# Fitting a nanobody to a charged, partly hydrophobic surface

The site on this nuclear transport factor 2 family protein from Oscillospiraceae mixed acidic and basic side chains with exposed hydrophobic ones. A nanobody had to cover the greasy parts without stranding the charges beside them. All structures were predictions, and effects on binding were computed from them, not measured.

Target sequence: MHDILLAREKQFFVRVYTSDRSWLETVLHRDFLECGSSGRLFGREDTIQSLLALTGDRDITIYNYRCSALGPGCWLVNYMTGMGEDWYYRTSIWVGQAAPQLRFHQASRLVKRGMPTTY

Starting nanobody, numbered sequentially along its chain: DVQLVESGGGLVQPGGSLRLSCAASGRTFSSLDFGWFRQAPGKAREFVVAISRSGTTYDAVSLEGRFTISRDNAKNTVYLQINSLRPEDTAVYYCASAIELDDNYYANPGNYDYWGQGTLVTVSS

Predicted complex (target, then binder):
């Protein structure tokens, strides 16, 4: 599960996946909610439409990946991402045993404090 | 509040180049993210390119790298360099700014807090 969810998080940066509405509907829970670094909340359809509008792969590296089971069919994922000088701490909650779906994602902008170590 | 004033639009020939400017005031320029959008007659507003406060850029791949955003923090100005202009690039070009741009949502105009009035670029056919 740890490596499967790492791969899922990476797929959100790759156009072959994010340009596929069917894939997005498969991996995003029907009640999916994202809190952006702005504090804005985005529902499942908002997220789908915004990801479909992205037209290229993003050069984003994941650092300090952690995956913890919170109970049967529930995982907490934490990691940091960097793209140029833009760095974020990220939290995801995945639910479902056989085919986990992303239930929640939050990004917080990193300032100079807390910069990540190598993954 | 942030005030954005675009300039540099005009009539150009196909294959030409144009540089648009966006002068910003009202908040510390270095703490803002910026984007360029365009709207052709009868069409929806379309994302062109964005730049974060740290200088990271986000492009619309469909525009084939012909559009380059830059920022000059000393002049409180954002630029859009447009190369290899085509008739389909004819549009009103808008500068937009966000206090905090959400990274999966930079192409969504609803995530920008401030907008300029736009500058018209016409490419002769």
């Amino acid at each position: 599960m740890h490596d499967i969810l790492l791969a899922r998080e990476k797929q959100f940066f790759v156009r072959v996946y994010t340009s596929d509405r069917s894939w997005l509907e498969t991996v995003l829970h029907r009640d999916f909610l994202e809190c952006g670094s702005s504090g804005r909340l985005f529902g499942r359809e908002d997220t789908i439409q915004s990801l479909l509008a992205l037209t290229g792969d993003r050069d984003i590296t994941i650092y300090n990946y952690r995956c913890s089971a919170l109970g049967p069919g529930c995982w907490l994922v934490n990691y940091m991402t960097g793209m140029g000088e833009d760095w974020y701490y990220r939290t995801s909650i995945w639910v479902g045993q056989a085919a986990p779906q992303l239930r929640f994602h939050q990004a917080s902008r990193l300032v100079k404090r807390g910069m990540p170590t190598t993954y | 509040d942030v005030q954005l004033v675009e300039s540099g639009g005009g009539l150009v020939q196909p294959g030409g180049s144009l540089r648009l400017s966006c002068a910003a005031s009202g908040r510390t320029f270095s703490s803002l993210d910026f984007g360029w959008f365009r709207q052709a007659p009868g069409k929806a507003r379309e994302f062109v390119v964005a730049i974060s406060r740290s200088g990271t850029t986000y492009d619309a791949v469909s525009l084939e790298g012909r559009f380059t955003i830059s920022r000059d923090n000393a002049k409180n100005t954002v630029y859009l360099q447009i190369n290899s202009l085509r008739p389909e690039d004819t549009a009103v070009y808008y500068c937009a700014s966000a206090i905090e741009l959400d990274d999966n949502y930079y192409a969504n105009p609803g995530n920008y807090d401030y907008w300029g009035q736009g500058t018209l670029v016409t490419v002769s056919s």

## CDR2 and the target's loops

The first design combined Ser54Arg in CDR2 with Ala107Ser in CDR3 and ranked about level with the start, which remained the current lead. Arg54 traded the serine's hydrogen bond to target Asp86 for a salt bridge, but lay near target Arg109, so attraction and repulsion may have cancelled. Ser107, like the alanine, only grazed the target.

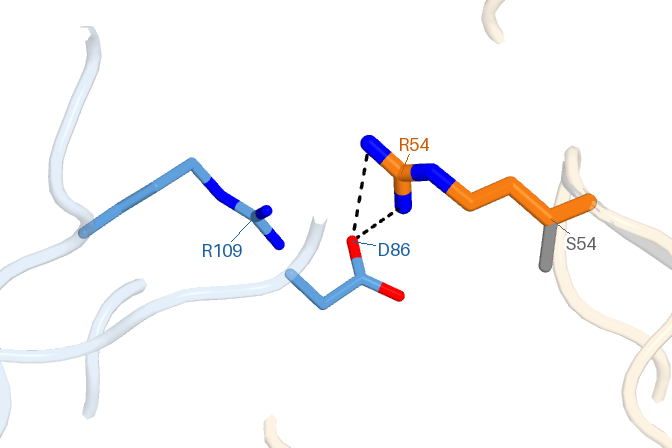
Ser54Arg near target Asp86 and Arg109, with the old binder laid onto the new pose, the old side chain gray, the new one orange and target residues blue. The close-ups each come from a single predicted structure, whose polar contacts are dashed; the description keeps to bonds found in a majority of the models.

Asp59Gln, also in CDR2, made no appreciable difference to the ranking and was dropped. Where the aspartate had brushed target Thr55, the glutamine formed a backbone-to-backbone hydrogen bond, which needs no particular side chain.

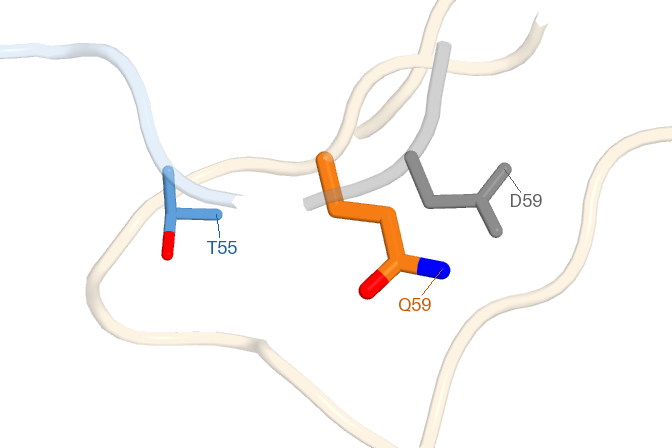
Asp59Gln beside target Thr55.

With Tyr58Glu and Asp59Glu together, predicted binding again held steady, and the lead stood. Binder position 58 exchanged packing on target Met83 for a salt bridge to target Arg58, apparently an even trade, while Glu59 made the backbone bond to Thr55.

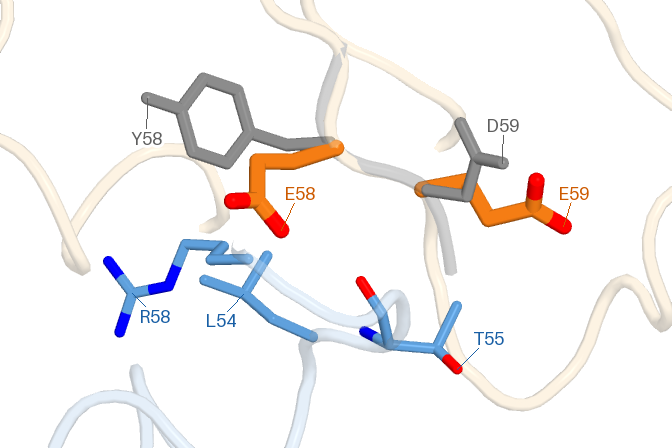
Tyr58Glu and Asp59Glu near target Leu54, Thr55 and Arg58, with the old binder laid onto the new pose.

## CDR1 and the arginine opposite

Asp33Glu in CDR1 was predicted to improve binding and became the current lead. Both acids made only marginal contact with target Arg109, so the local contacts did not explain the gain, although glutamate reaches farther. Elsewhere, binder Phe47, Asp59 and Val61 gained contacts along target Ala53 to Thr55, while some other contacts lapsed.

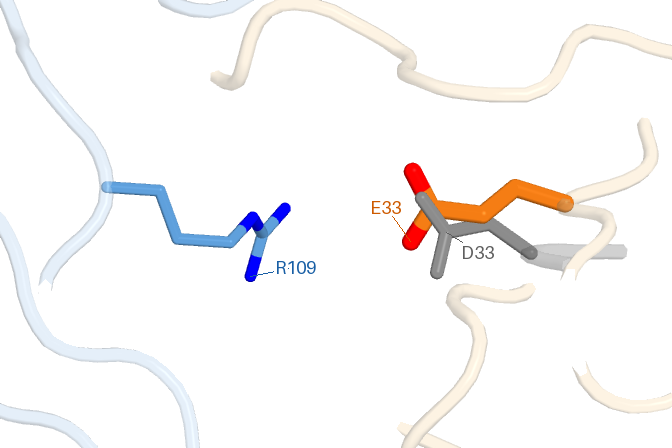
Asp33Glu opposite target Arg109.

## Around the target helix

Asn104Ile in CDR3 ranked worse and was discarded. Isoleucine kept the packing on target Leu51 but could not hydrogen-bond to target Arg58, and the newly gained contacts along Ala53 to Thr55 disappeared.

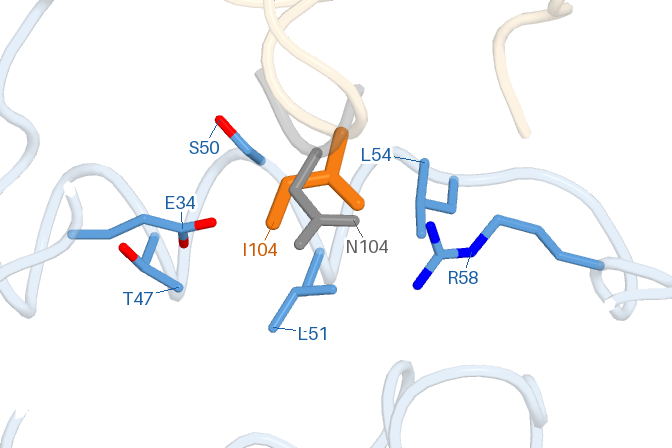
Asn104Ile among target Glu34, Thr47, Ser50, Leu51, Leu54 and Arg58.

Asp59Phe was expected neither to help nor to hurt, and was not kept. The backbone bond to target Thr55 persisted, and the ring found nothing new to pack against.

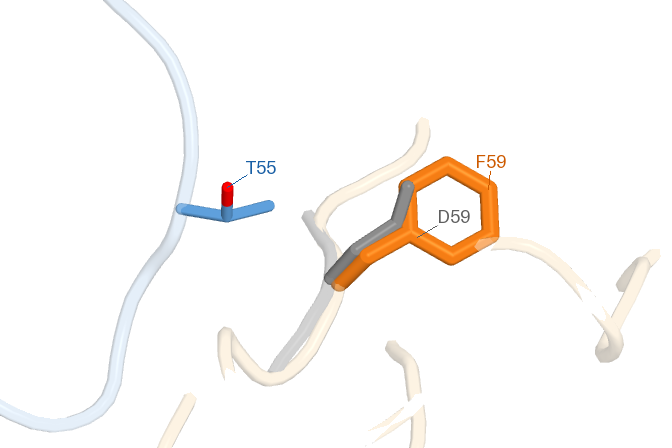
Asp59Phe beside target Thr55.

The pair Tyr58Leu and Tyr106Arg, in CDR2 and CDR3, left the nanobody less likely to bind, by the model. Leu58 gave up the packing on target Met83, and Arg106 lost even the tyrosine's glancing contact with target Leu54. Binder Asp103 also lost a salt bridge to target Arg58. Neither substitution could be blamed alone, and both were dropped.

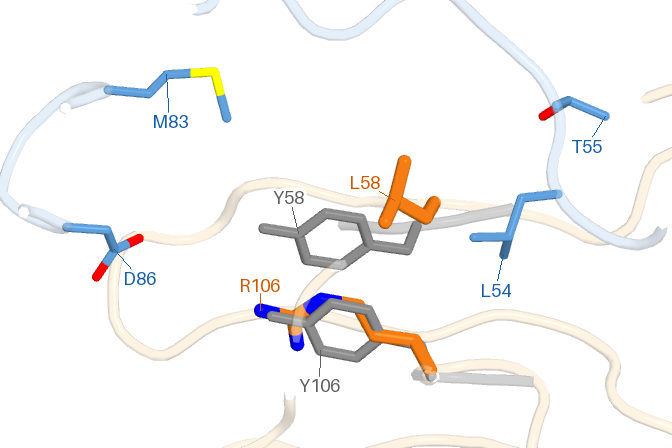
Tyr58Leu and Tyr106Arg with target Leu54, Thr55, Met83 and Asp86.

Ser54Gly with Asn104Thr ranked alongside the lead without replacing it. Gly54 still bonded to target Asp86, now through its backbone, and binder Ser52 regained a bond there. Thr104 packed on target Leu51 without bonding to Arg58. Losing that bond was therefore not always costly: perhaps a small polar residue sufficed, or the CDR2 changes compensated.

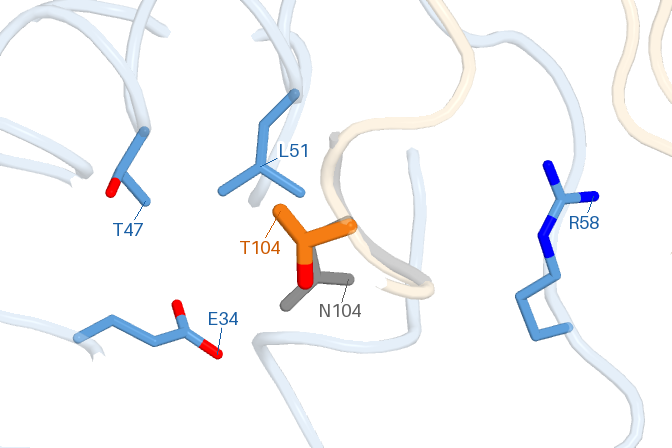
Asn104Thr among target Glu34, Thr47, Leu51 and Arg58.

## The strand carrying Arg40 and Phe42

Asp59Gly in CDR2 together with Asn111Ile in CDR3 ranked better, and both joined Glu33 in the current lead. Ile111 gave up the asparagine's side-chain hydrogen bond to target Arg40, kept the backbone one, and packed on Arg40 and Phe42. An arginine's aliphatic stem and a phenyl ring offer a good seat for a hydrophobic residue. Gly59 let go of target Thr55, while binder Ser52, Thr56 and Tyr58 gained hydrogen bonds to target Glu85 or Asp86. Either substitution, or both, could have supplied the gain.

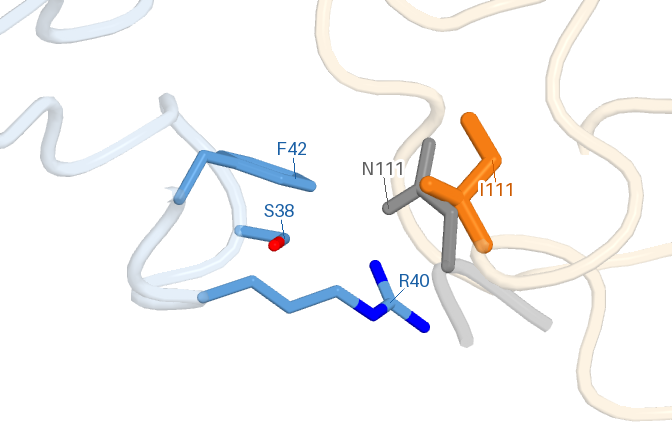
Asn111Ile against target Ser38, Arg40 and Phe42.

Ile111Val was expected to hurt and was not adopted. Valine kept the same contacts with target Arg40 and Phe42, though with one carbon fewer it may have covered them less fully. Farther away, binder Thr56 and Tyr58 lost their new hydrogen bonds.

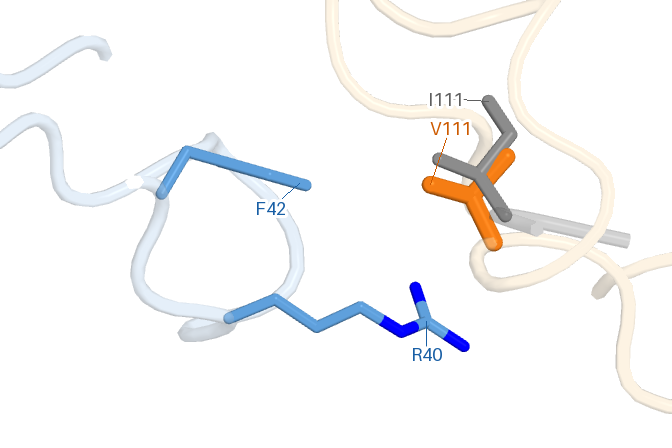
Ile111Val against target Arg40 and Phe42.

Ile111Phe ranked far worse, so isoleucine stayed. The ring still packed on target Arg40 and Phe42, but the backbone bond to Arg40 was lost, as was binder Asp102's salt bridge to it. The seat seemed sensitive to size, with valine too small and phenylalanine too bulky.

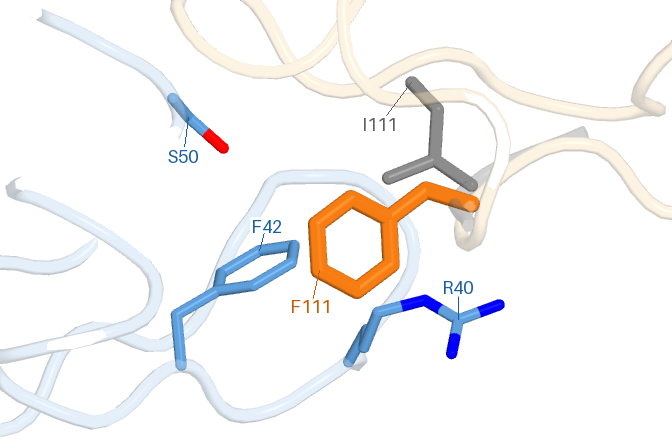
Ile111Phe near target Arg40, Phe42 and Ser50.

## CDR3 against the helix

Ala107Gly was predicted to impair binding and was set aside. In this lead the alanine's methyl rested on target Ala53, whereas glycine made no lasting contact and may also have loosened the loop. The serine tolerated earlier, in a paired design, had at least retained a side chain.

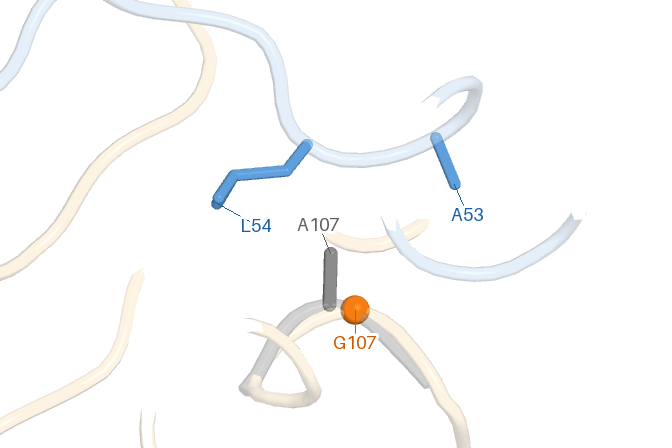
Ala107Gly beside target Ala53 and Leu54.

Tyr105Gly made the design far less likely to bind, by the model, and was rejected. The tyrosine had hydrogen-bonded to target Glu34 and Thr47 while packing on both and on Phe42 and Ser50. Glycine merely brushed Ser50, and neighboring binder Asn104 lost its bond to target Arg58.

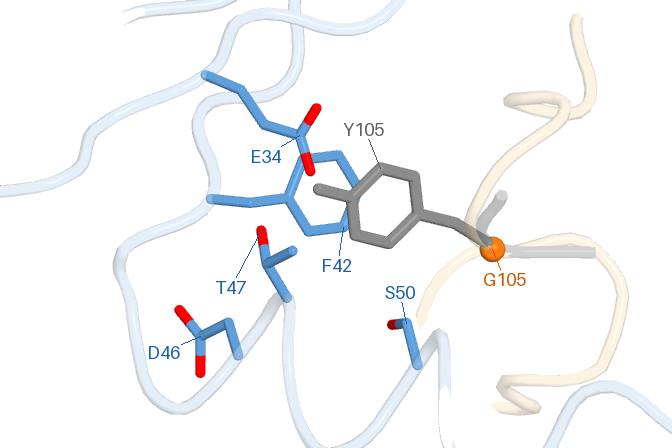
Tyr105Gly among target Glu34, Phe42, Asp46, Thr47 and Ser50.

Tyr105Arg also ranked below the lead and was dropped, though its fall was smaller. Arginine kept much of the packing and the bond to target Thr47, and formed salt bridges with target Glu34 and Asp46. However, binder Asp102 and Ile111 lost contacts with target Arg40, and Asn104 with Arg58. A rigid ring with a polar tip probably organized this loop better than a flexible cation.

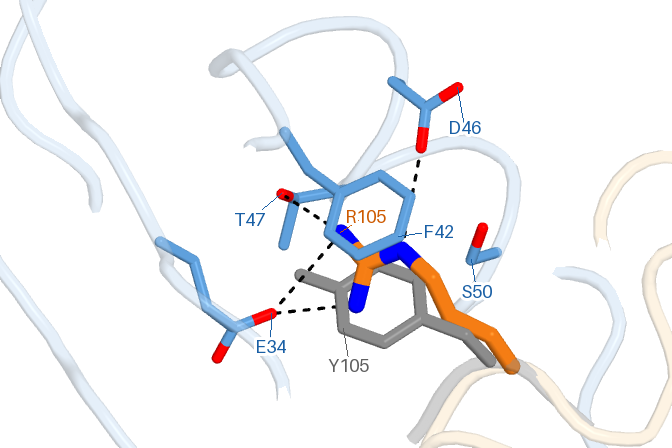
Tyr105Arg among target Glu34, Phe42, Asp46, Thr47 and Ser50.

Asn104Ile, tried on this newer lead, was again expected to hurt, and asparagine stayed. Isoleucine packed more widely, on target Ser50, Leu51 and Leu54, but the bond to Arg58 went, along with CDR2 contacts to target Met83, Glu85 and Asp86. Extra hydrophobic contact apparently did not make up for losing a small polar residue.

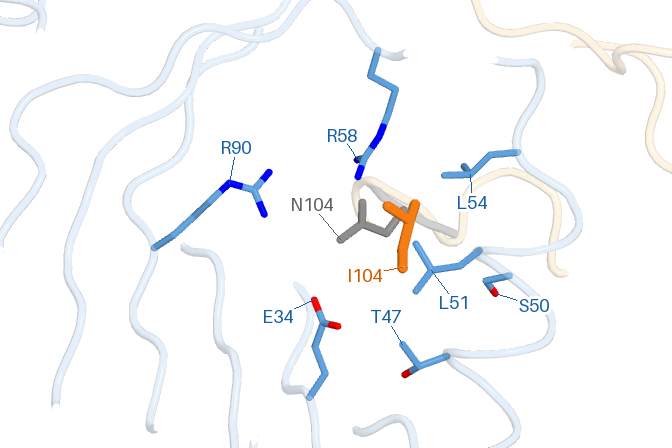
Asn104Ile among target Glu34, Thr47, Ser50, Leu51, Leu54, Arg58 and Arg90.

## CDR2 at the acidic patch

Ser54Asp ranked worse and was not retained. It replaced a hydrogen bond to target Asp86 with a carboxylate close to that same acid. Repulsion was the likely cause, since arginine and glycine had both been tolerated here in paired designs.

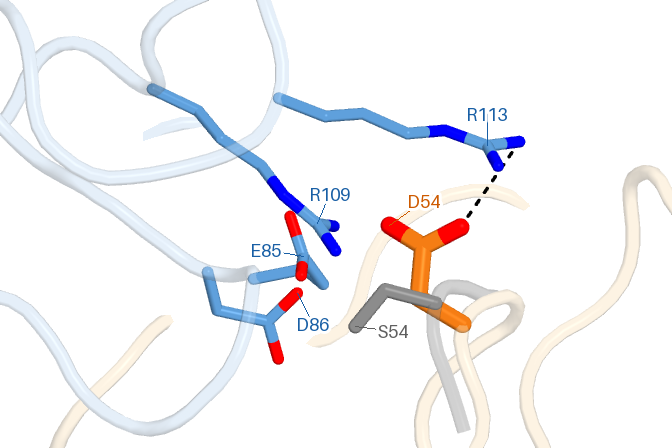
Ser54Asp near target Glu85, Asp86, Arg109 and Arg113.

## The resulting interface

The best design carried Asp33Glu, Asp59Gly and Asn111Ile and ranked far better than the start. In its confidently predicted interface, binder Glu33 formed a salt bridge with target Arg109.

Final sequence: DVQLVESGGGLVQPGGSLRLSCAASGRTFSSLEFGWFRQAPGKAREFVVAISRSGTTYGAVSLEGRFTISRDNAKNTVYLQINSLRPEDTAVYYCASAIELDDNYYANPGIYDYWGQGTLVTVSS

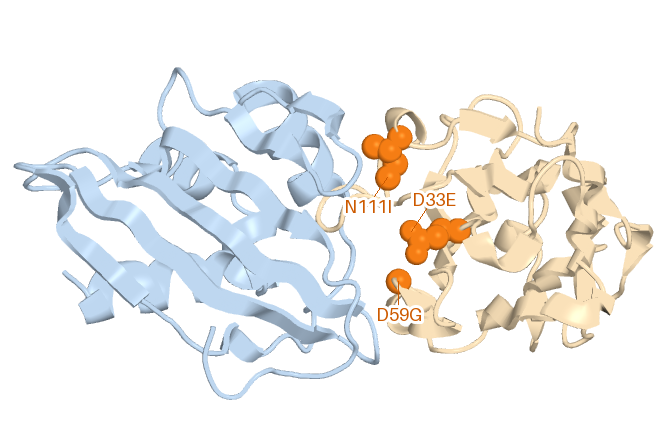
The whole final complex, with the target pale blue, the binder pale orange and side chains that differ from the start as orange spheres.

## What this target wants

The predictions favored a CDR3 anchored by Tyr105, its ring on target Phe42 and the helix and its hydroxyl available to Glu34 and Thr47. They favored a mid-sized hydrophobe, isoleucine, at binder position 111, a small polar residue at 104 and a small side chain such as alanine at 107.

Binder acids met the target's arginines: Glu33 and Glu100 at Arg109, Asp102 and Asp113 at Arg40, and Asp103 at Arg90. Of these positions only 33 was varied, and glutamate was preferred. In CDR2, hydroxyl-bearing residues at 52, 54, 56 and 58 engaged target Glu85 and Asp86, with Thr56 and Tyr58 also covering Met83. Position 59 accepted varied side chains.

The models argued against an acid at binder position 54, isoleucine at 104, glycine or arginine at 105, glycine at 107, and valine or phenylalanine at 111. A new salt bridge or broader packing was not enough when the surrounding contacts gave way.